User: The target is a DUF2917 domain-containing protein from Burkholderiales, possibly just one domain of it, and the binder is an antibody Fv.

Target: MLQLPTPLVLQLSDGQLLRWTQAMAVTLRVIAGRVWVTRPGDPDDHFLDAGDQLKIDARSRALIGAEGEARVAVDAA

Starting design: VH: QVKLVQSGAEVKKPGASVKVSCKASGYSFTKSVIAWVRQAPGQGLEWIGEIATKRGAKNYAQKFQGRATMTADTSTSTVYMELSSLRSEDTAVYYCARVSRRDLVIDVWGQGTTVTVSS VL: DIQMTQSPSSLSASVGDRVTITCQASQDIDDLLNWYQQKPGKAPKLLIYYANKLQSGVPSRFSGSGSGTDYTFTISSLQPEDIATYYCQQDGIFPMTFGGGTKVEIK

Predicted starting complex, target first:
Amino acid sequence: MLQLPTPLVLQLSDGQLLRWTQAMAVTLRVIAGRVWVTRPGDPDDHFLDAGDQLKIDARSRALIGAEGEARVAVDAA
Amino acid sequence: QVKLVQSGAEVKKPGASVKVSCKASGYSFTKSVIAWVRQAPGQGLEWIGEIATKRGAKNYAQKFQGRATMTADTSTSTVYMELSSLRSEDTAVYYCARVSRRDLVIDVWGQGTTVTVSS
Amino acid sequence: DIQMTQSPSSLSASVGDRVTITCQASQDIDDLLNWYQQKPGKAPKLLIYYANKLQSGVPSRFSGSGSGTDYTFTISSLQPEDIATYYCQQDGIFPMTFGGGTKVEIK
């Protein structure tokens, strides 16, 4: 069983793409900056600003892209 | 029909760079991710990286950081991959491939571009 | 990086035979495993994704199973057009990695 280190904060640079492939469900919470998130099967990307959240289901994956510098907390769902 | 068409074969000397193009058609280019995978002669497959085509966000395998550069041109629905400081071990067929939006899985591959690095 | 150990490296079988190929991951990849077919001189083609889901347009004689670290690809009745090299590929732990391939030939 994989465990998230807590607190987990991702630092993304402008133009950075991150592939999220963890088994457990998580909530992405934007601390600073702006990101977009692609979840499997969603018709459109989710754009998130500071203060926004998005759940990633267990046994799923996502792509996270930064627009400018961004910081994203990964919380256990 | 979803289709990825790549540029033609290249012969390069060690130390040079190569830039391979990959033109997409038959789907919404700006909603997708294009991966690059190579296959050396008689060898298996090696992932190089991927680019989200809408804004050019990129993700490289550590082995290729600093040598590979991917770009996307939405006006022509084309992705480019440039590999610098070529060595003989970079001789391979280079594939572009679409990452499906439904499952985030590589589902459609280009025909491949042979890059030969020889002195 | 996750090592994908694919066995056997090659095999020969008769038309109609059941063919089984295995893939072992160095860590649990949580069913995030795909299977590709590559015919000589051609690009790979996706057959199976998410361990056991059949890609659209792929014949039902192809199947996948397994979990955790151990995965199996099966051709229930080998056909002449199935001569190819087969690769597993994991996407459970970044970066994605491929198995070494299994070359399938007809006796």
């Amino acid at each position: 069983m994989l465990q998230l280190p807590t607190p987990l904060v991702l630092q993304l640079s402008d133009g950075q793409l991150l592939r999220w492939t963890q088994a457990m469900a998580v909530t992405l919470r934007v601390i600073a900056g702006r990101v977009w998130v692609t979840r499997p099967g969603d018709p459109d990307d989710h754009f998130l600003d500071a203060g926004d959240q998005l759940k990633i289901d267990a046994r799923s994956r996502a792509l996270i892209g930064a627009e400018g510098e961004a910081r994203v907390a990964v919380d256990a769902a | 029909q979803v289709k990825l068409v790549q540029s033609g074969a290249e012969v390069k000397k060690p130390g040079a760079s190569v830039k391979v193009s990959c033109k997409a058609s038959g789907y919404s280019f700006t909603k997708s991710v294009i991966a690059w995978v190579r296959q050396a002669p008689g060898q298996g497959l090696e992932w190089i990286g991927e680019i989200a085509t809408k804004r050019g966000a990129k993700n490289y395998a550590q082995k290729f950081q600093g040598r590979a550069t991917m770009t996307a041109d939405t006006s022509t629905s084309t992705v480019y991959m440039e590999l610098s400081s070529l060595r003989s071990e970079d001789t391979a067929v280079y594939y572009c491939a679409r990452v499906s939006r439904r499952d985030l899985v590589i589902d459609v591959w280009g025909q491949g571009t042979t890059v030969t690095v020889s002195s | 990086d996750i090592q994908m150990t694919q066995s056997p490296s090659s095999l020969s079988a008769s038309v109609g035979d059941r063919v089984t190929i295995t893939c072992q991951a160095s860590q649990d990849i949580d069913d995030l495993l795909n299977w590709y077919q590559q015919k000589p001189g051609k690009a790979p083609k996706l057959l199976i994704y998410y361990a056991n889901k059949l890609q659209s347009g792929v014949p039902s004689r192809f199947s996948g199973s397994g979990s955790g670290t151990d995965y199996t690809f099966t051709i229930s009745s080998l056909q002449p057009e199935d001569i190819a090299t087969y690769y597993c590929q994991q996407d459970g732990i970044f970066p994605m990695t491929f198995g070494g391939g299994t070359k399938v030939e007809i006796k």

What is the site like?

Expert: Its strands carry hydrophobic W36, F47 and L63 along with R19 and R61, while loops supply L17, T21, P40, D45 and R59. Target residues have no prefix; H: and L: mark the binder's heavy and light chains, each numbered sequentially. All structures and outcomes here come from comparing computed models of the interface, not from measurement.

User: Should I expect H:N59R with H:R102I to leave binding intact, or change it?

Expert: Change it, much for the worse, in the prediction. Initially H:N59 rests against L17, and H:R102 shares a backbone hydrogen bond with G41. The variant cannot be placed reliably, so contacts cannot explain the drop. The start remains the working design.

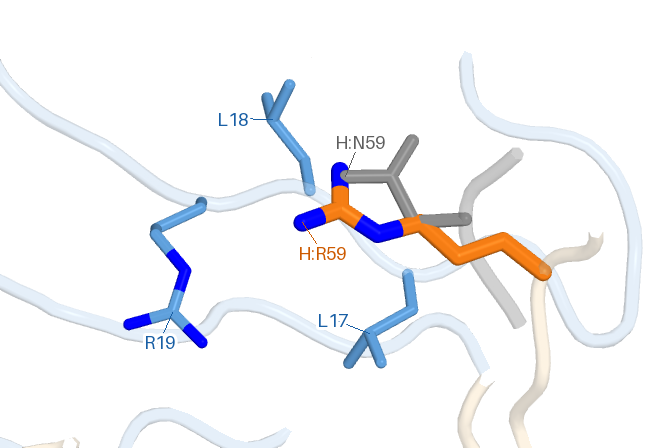
H:N59R is shown near L17, L18 and R19, with the old side chain gray, the new one orange and target residues blue. Throughout, dashed lines are the polar contacts of just the one model drawn; only those that persist from model to model count as bonds in the text.

User: Pick the right word for binding with H:R102K and L:D30G: stronger or weaker?

Expert: Neither; it is predicted to be about equal. Lysine keeps the G41 bond, which needs only backbone. Glycine gives up the salt bridge to R59 and packing on A23, while L:L32 gains contact with R61. That bridge may be dispensable or compensated. Neither replacement is kept.

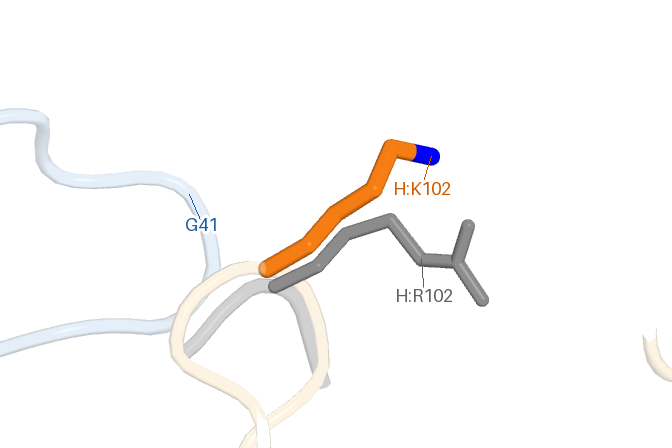
H:R102K is shown beside target G41.

User: Could H:E50D with H:R102D weaken the interaction?

Expert: Yes, the predicted loss is large. H:E50 lies against L17 and pairs with R19, and the shorter aspartate might reach them less well. H:R102D also reverses a charge. With no dependable model of this complex, the cause stays open, and both are dropped.

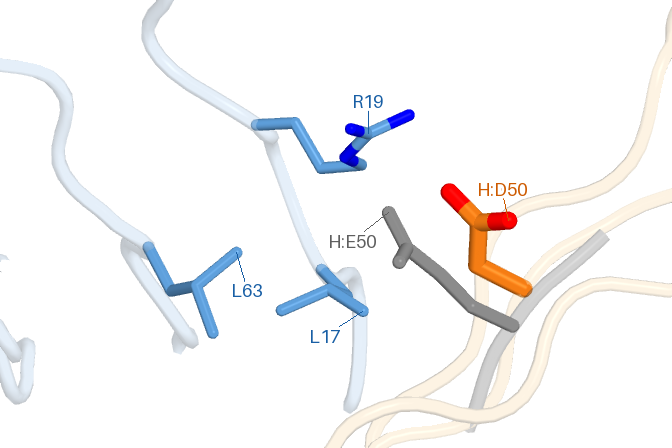
H:E50D is shown with target L17, R19 and L63.

User: Should I expect H:R101D with L:D30E to change binding?

Expert: Yes, for the worse, as modelled. H:R101 forms a salt bridge with D45, contacts D44 and bonds to the backbones of G41 and D42. Aspartate retains only the G41 bond, and plausibly suits this acidic loop poorly. L:E30 still touches A23 but loses the R59 bridge, so either replacement could contribute. The working design stands.

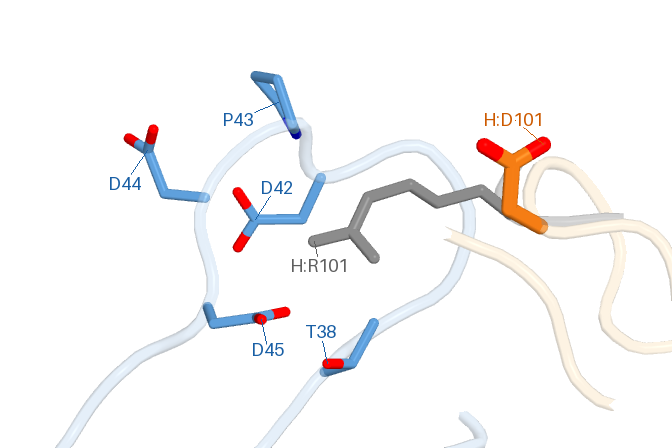
H:R101D is shown near target D42, D44 and D45.

User: Stronger or weaker with H:R55Y and L:F94Y?

Expert: Stronger, by prediction. H:Y55 trades arginine's salt bridge with E67 for packing against W36 and F47 and a hydrogen bond to D45. L:F94 has no consistent contact, whereas L:Y94 lies against L18 and R19 and bonds to the R19 backbone. Tyrosine's ring and hydroxyl seem useful in both places, though their shares cannot be separated. Both enter the working design.

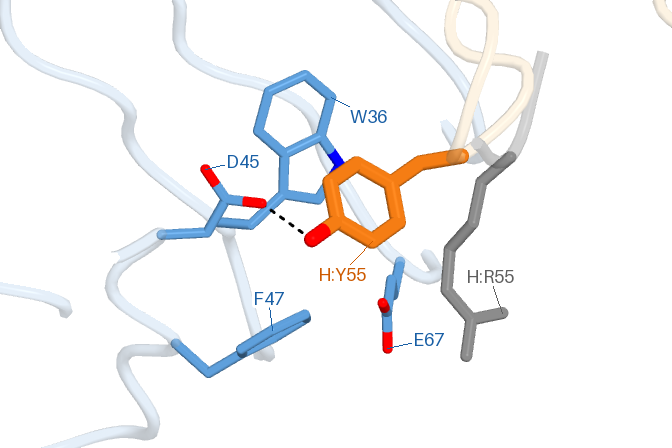
H:R55Y is shown with target W36, D45, F47 and E67.

User: Could H:R102K with L:L32Y weaken the interaction?

Expert: Unlikely; it is expected to stay similar. Either basic residue at H:102 only grazes P40, and tyrosine at L:32 meets T21 and R61 just as leucine does. The larger side chain finds no new partner in this step, and neither replacement is retained.

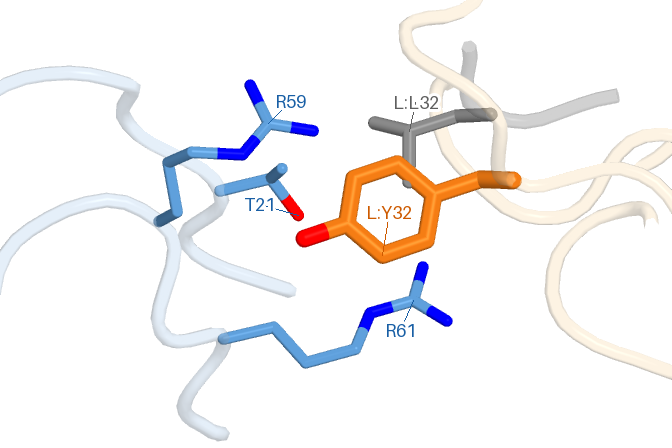
L:L32Y is shown with target T21, R59 and R61.

User: Would H:A57M with H:K58G leave binding intact, or change it?

Expert: Leave it intact, the prediction says. Methionine exchanges alanine's contact on L17 for G15, W36, G65, A66 and E67, so touching more residues need not help. Glycine preserves the backbone bonds from H:58 to G15 and L17, which apparently need no side chain. The working design is unchanged.

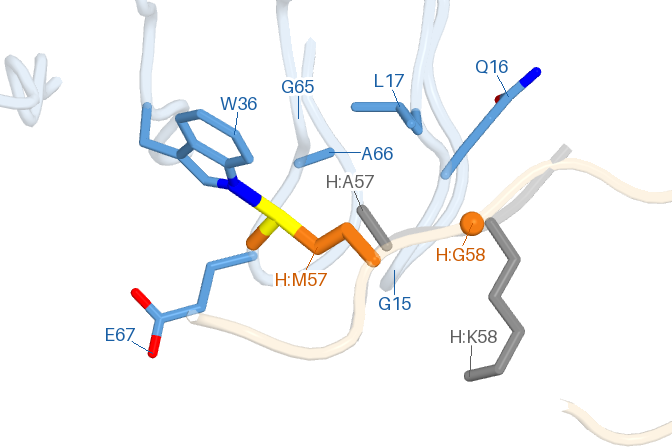
H:A57M and H:K58G are shown near target G15, L17, W36 and E67.

User: Which word fits binding with H:N59D and L:G92S: stronger or weaker?

Expert: Weaker, as computed. H:N59 now hydrogen-bonds to the L17 backbone, and aspartate loses that bond, probably because it lacks asparagine's amide donor. L:G92 only brushes R61, and serine only brushes T21. H:L104 also loses its packing on R19 and L63 while gaining P40, so the harm may extend beyond the replaced positions. Both are discarded.

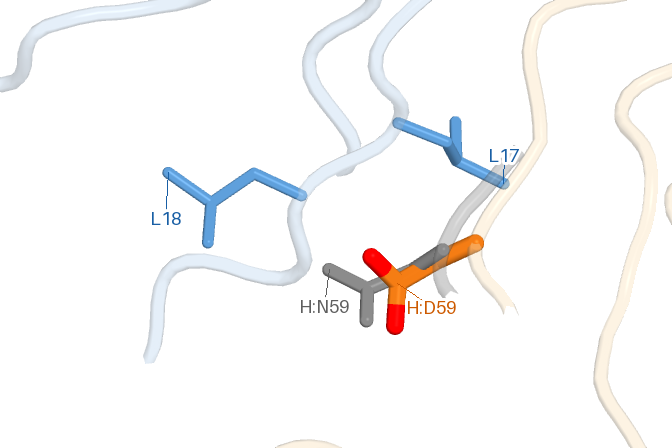
H:N59D is shown beside target L17 and L18.

User: Could H:A52F with H:T53V weaken the interaction?

Expert: Unlikely; it is predicted to strengthen it greatly. Phenylalanine keeps alanine's contacts with L17 and W36 and extends to T38 and L63, plausibly filling spare room over a hydrophobic patch. H:R101 loses its D45 bridge but gains hydrogen bonds to T38 and contact with R39. Neither residue at H:53 engages the target consistently, though valine could help indirectly. Both are carried forward.

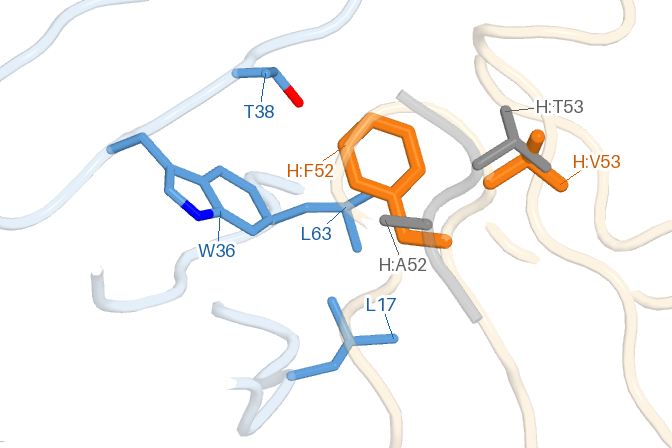
H:A52F and H:T53V are shown with target L17, W36, T38 and L63.

User: Should I expect H:G56A with H:K58E to leave binding intact?

Expert: Yes, predicted binding is about the same. H:56 skims G15 either way, and glutamate maintains the backbone bonds to G15 and L17. Tolerating both glycine and a charge reversal suggests that H:58 works through its main chain. Neither replacement is adopted.

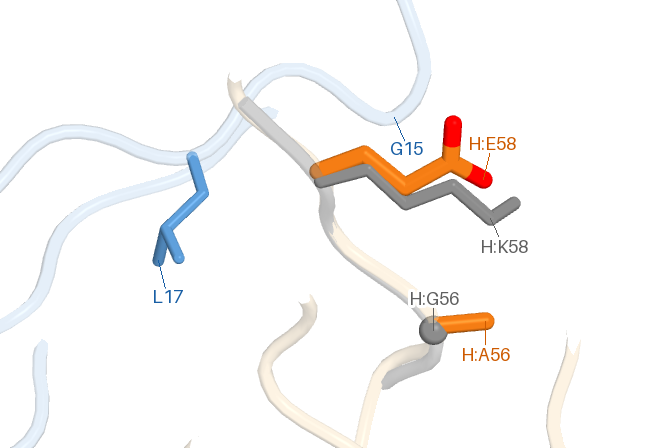
H:G56A and H:K58E are shown beside target G15 and L17.

User: Is binding stronger or weaker with H:F52L and H:D103T?

Expert: Weaker, in the model. Leucine still meets L17, W36 and L63 but no longer reaches T38, perhaps covering the patch less fully than a flat ring. H:T103 also loses the backbone hydrogen bond that H:D103 makes to R61. Either loss could matter, and the working design stays.

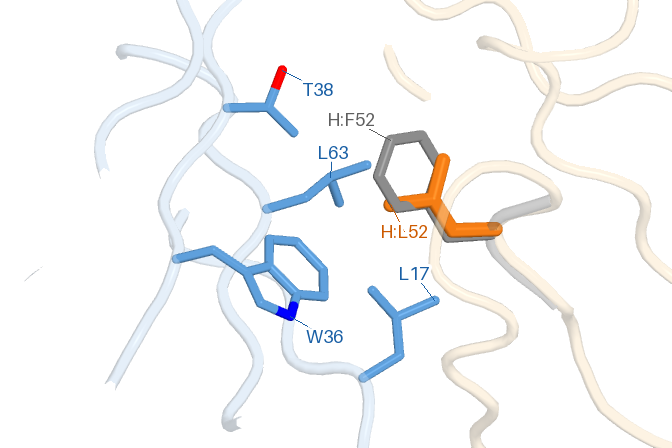
H:F52L is shown among target L17, W36, T38 and L63.

User: Could H:V33L with L:L32Y weaken the interaction?

Expert: Unlikely; the prediction is stronger binding. H:V33 hardly reaches L63, while the longer leucine packs against it. L:Y32 turns a glancing contact with T21 into packing and a hydrogen bond to its backbone, and L:G92 bonds to T21 too, although L:Y94 loses its bond to R19. The earlier pair containing L:L32Y is neutral, which hints at a role for H:V33L, but the surrounding design differs. Both join the working design.

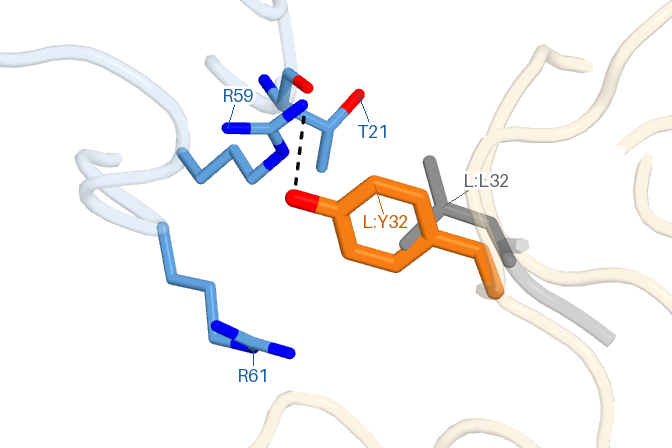
L:L32Y is shown near target T21, R59 and R61.

User: Should I expect H:F52W with L:D30N to preserve binding, or change it?

Expert: Change it, for the worse, by prediction. Tryptophan touches L17, W36 and L63 as phenylalanine does, so its bulk adds no partner and may fit less comfortably. Neutral L:N30 swaps the R59 salt bridge for a backbone hydrogen bond. Since an earlier step loses that bridge at no clear cost, suspicion leans toward tryptophan, without proof. Neither is kept.

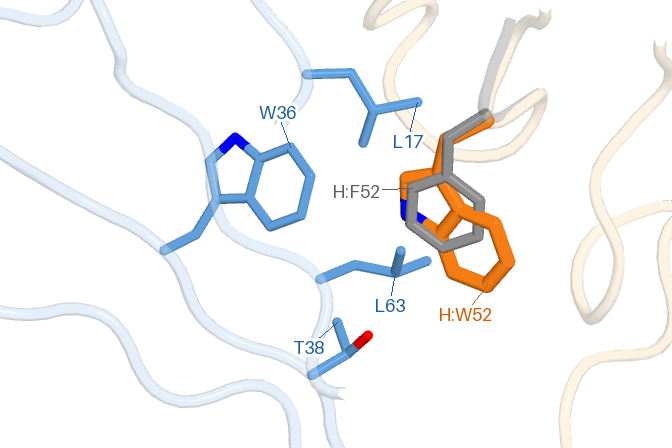
H:F52W is shown with target L17, W36, T38 and L63.

User: Pick the word for H:R102Y with H:L104K: stronger or weaker?

Expert: Weaker is the prediction. H:L104 packs against R19, R61 and L63. Lysine keeps the backbone bond to R19 but loses the packing there, and its charge may be unwelcome beside these arginines. H:Y102 settles on P40 and G41 where arginine makes only faint contact, yet neighbouring H:R101 loses its hold on T38 and P40. Both are set aside.

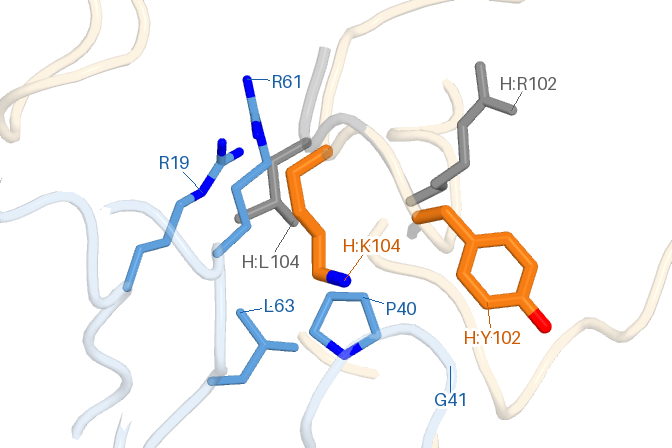
H:L104K and H:R102Y are shown with target R19, P40, G41, R61 and L63.

User: Could H:E50D with H:L104Y weaken the interaction?

Expert: Yes, it is expected to weaken it greatly. Aspartate keeps the R19 salt bridge but loses L17. Tyrosine leaves R19, lying instead against R39, P40 and L63 with a backbone bond to R61. The binder shifts, and H:N59 and H:R101 lose their bonds to the L17 and T38 backbones. The ring may be too bulky, although both pairs containing H:E50D fare very badly. Neither replacement is kept.

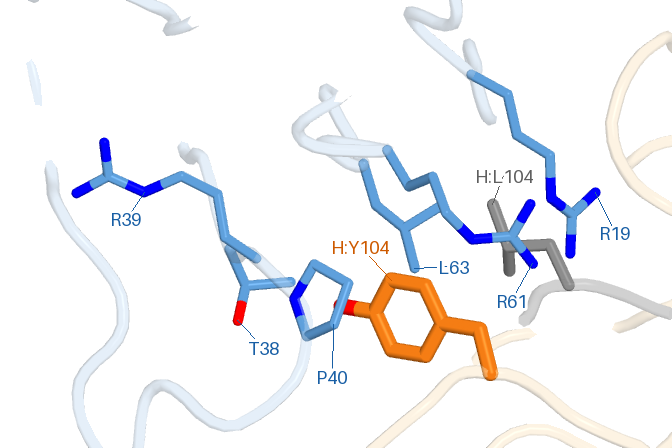
H:L104Y is shown near target R19, R39, P40, R61 and L63.

User: Which design comes out best, and what does this target want?

Expert: The best carries H:V33L, H:A52F, H:T53V, H:R55Y, L:L32Y and L:F94Y. Its interface is modelled confidently, and its predicted binding is far better than at the start.

Final design: VH: QVKLVQSGAEVKKPGASVKVSCKASGYSFTKSLIAWVRQAPGQGLEWIGEIFVKYGAKNYAQKFQGRATMTADTSTSTVYMELSSLRSEDTAVYYCARVSRRDLVIDVWGQGTTVTVSS VL: DIQMTQSPSSLSASVGDRVTITCQASQDIDDYLNWYQQKPGKAPKLLIYYANKLQSGVPSRFSGSGSGTDYTFTISSLQPEDIATYYCQQDGIYPMTFGGGTKVEIK

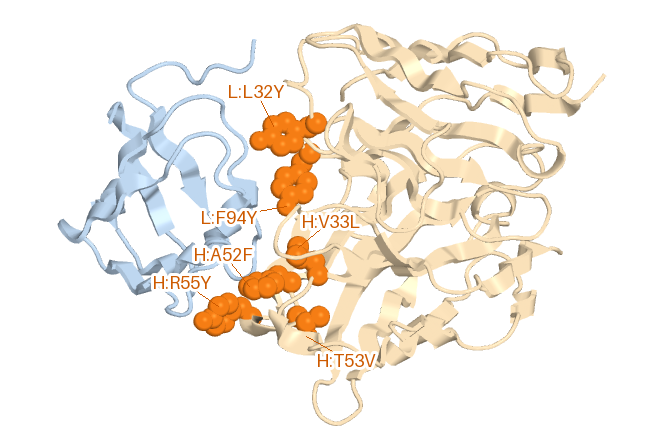
The final complex is shown with the target pale blue, the binder pale orange and side chains that differ from the start as orange spheres.

The predictions favor well-fitted hydrophobic cover over L17, W36, F47 and L63: phenylalanine at H:52, tyrosine at H:55, and leucines at H:33 and H:104. They also favor tyrosines at L:32 and L:94, against T21 and R19 respectively. Polar support comes from glutamate at H:50 pairing with R19, asparagine at H:59 bonding to the L17 backbone, and arginine at H:101 reaching T38. H:58 contributes backbone bonds and accepts varied side chains.

Because every step pairs replacements, the cautions are inferences. The predictions favor keeping H:50 at full length and avoiding leucine or tryptophan at H:52, charged residues at H:59, aspartate at H:101, and lysine or tyrosine at H:104.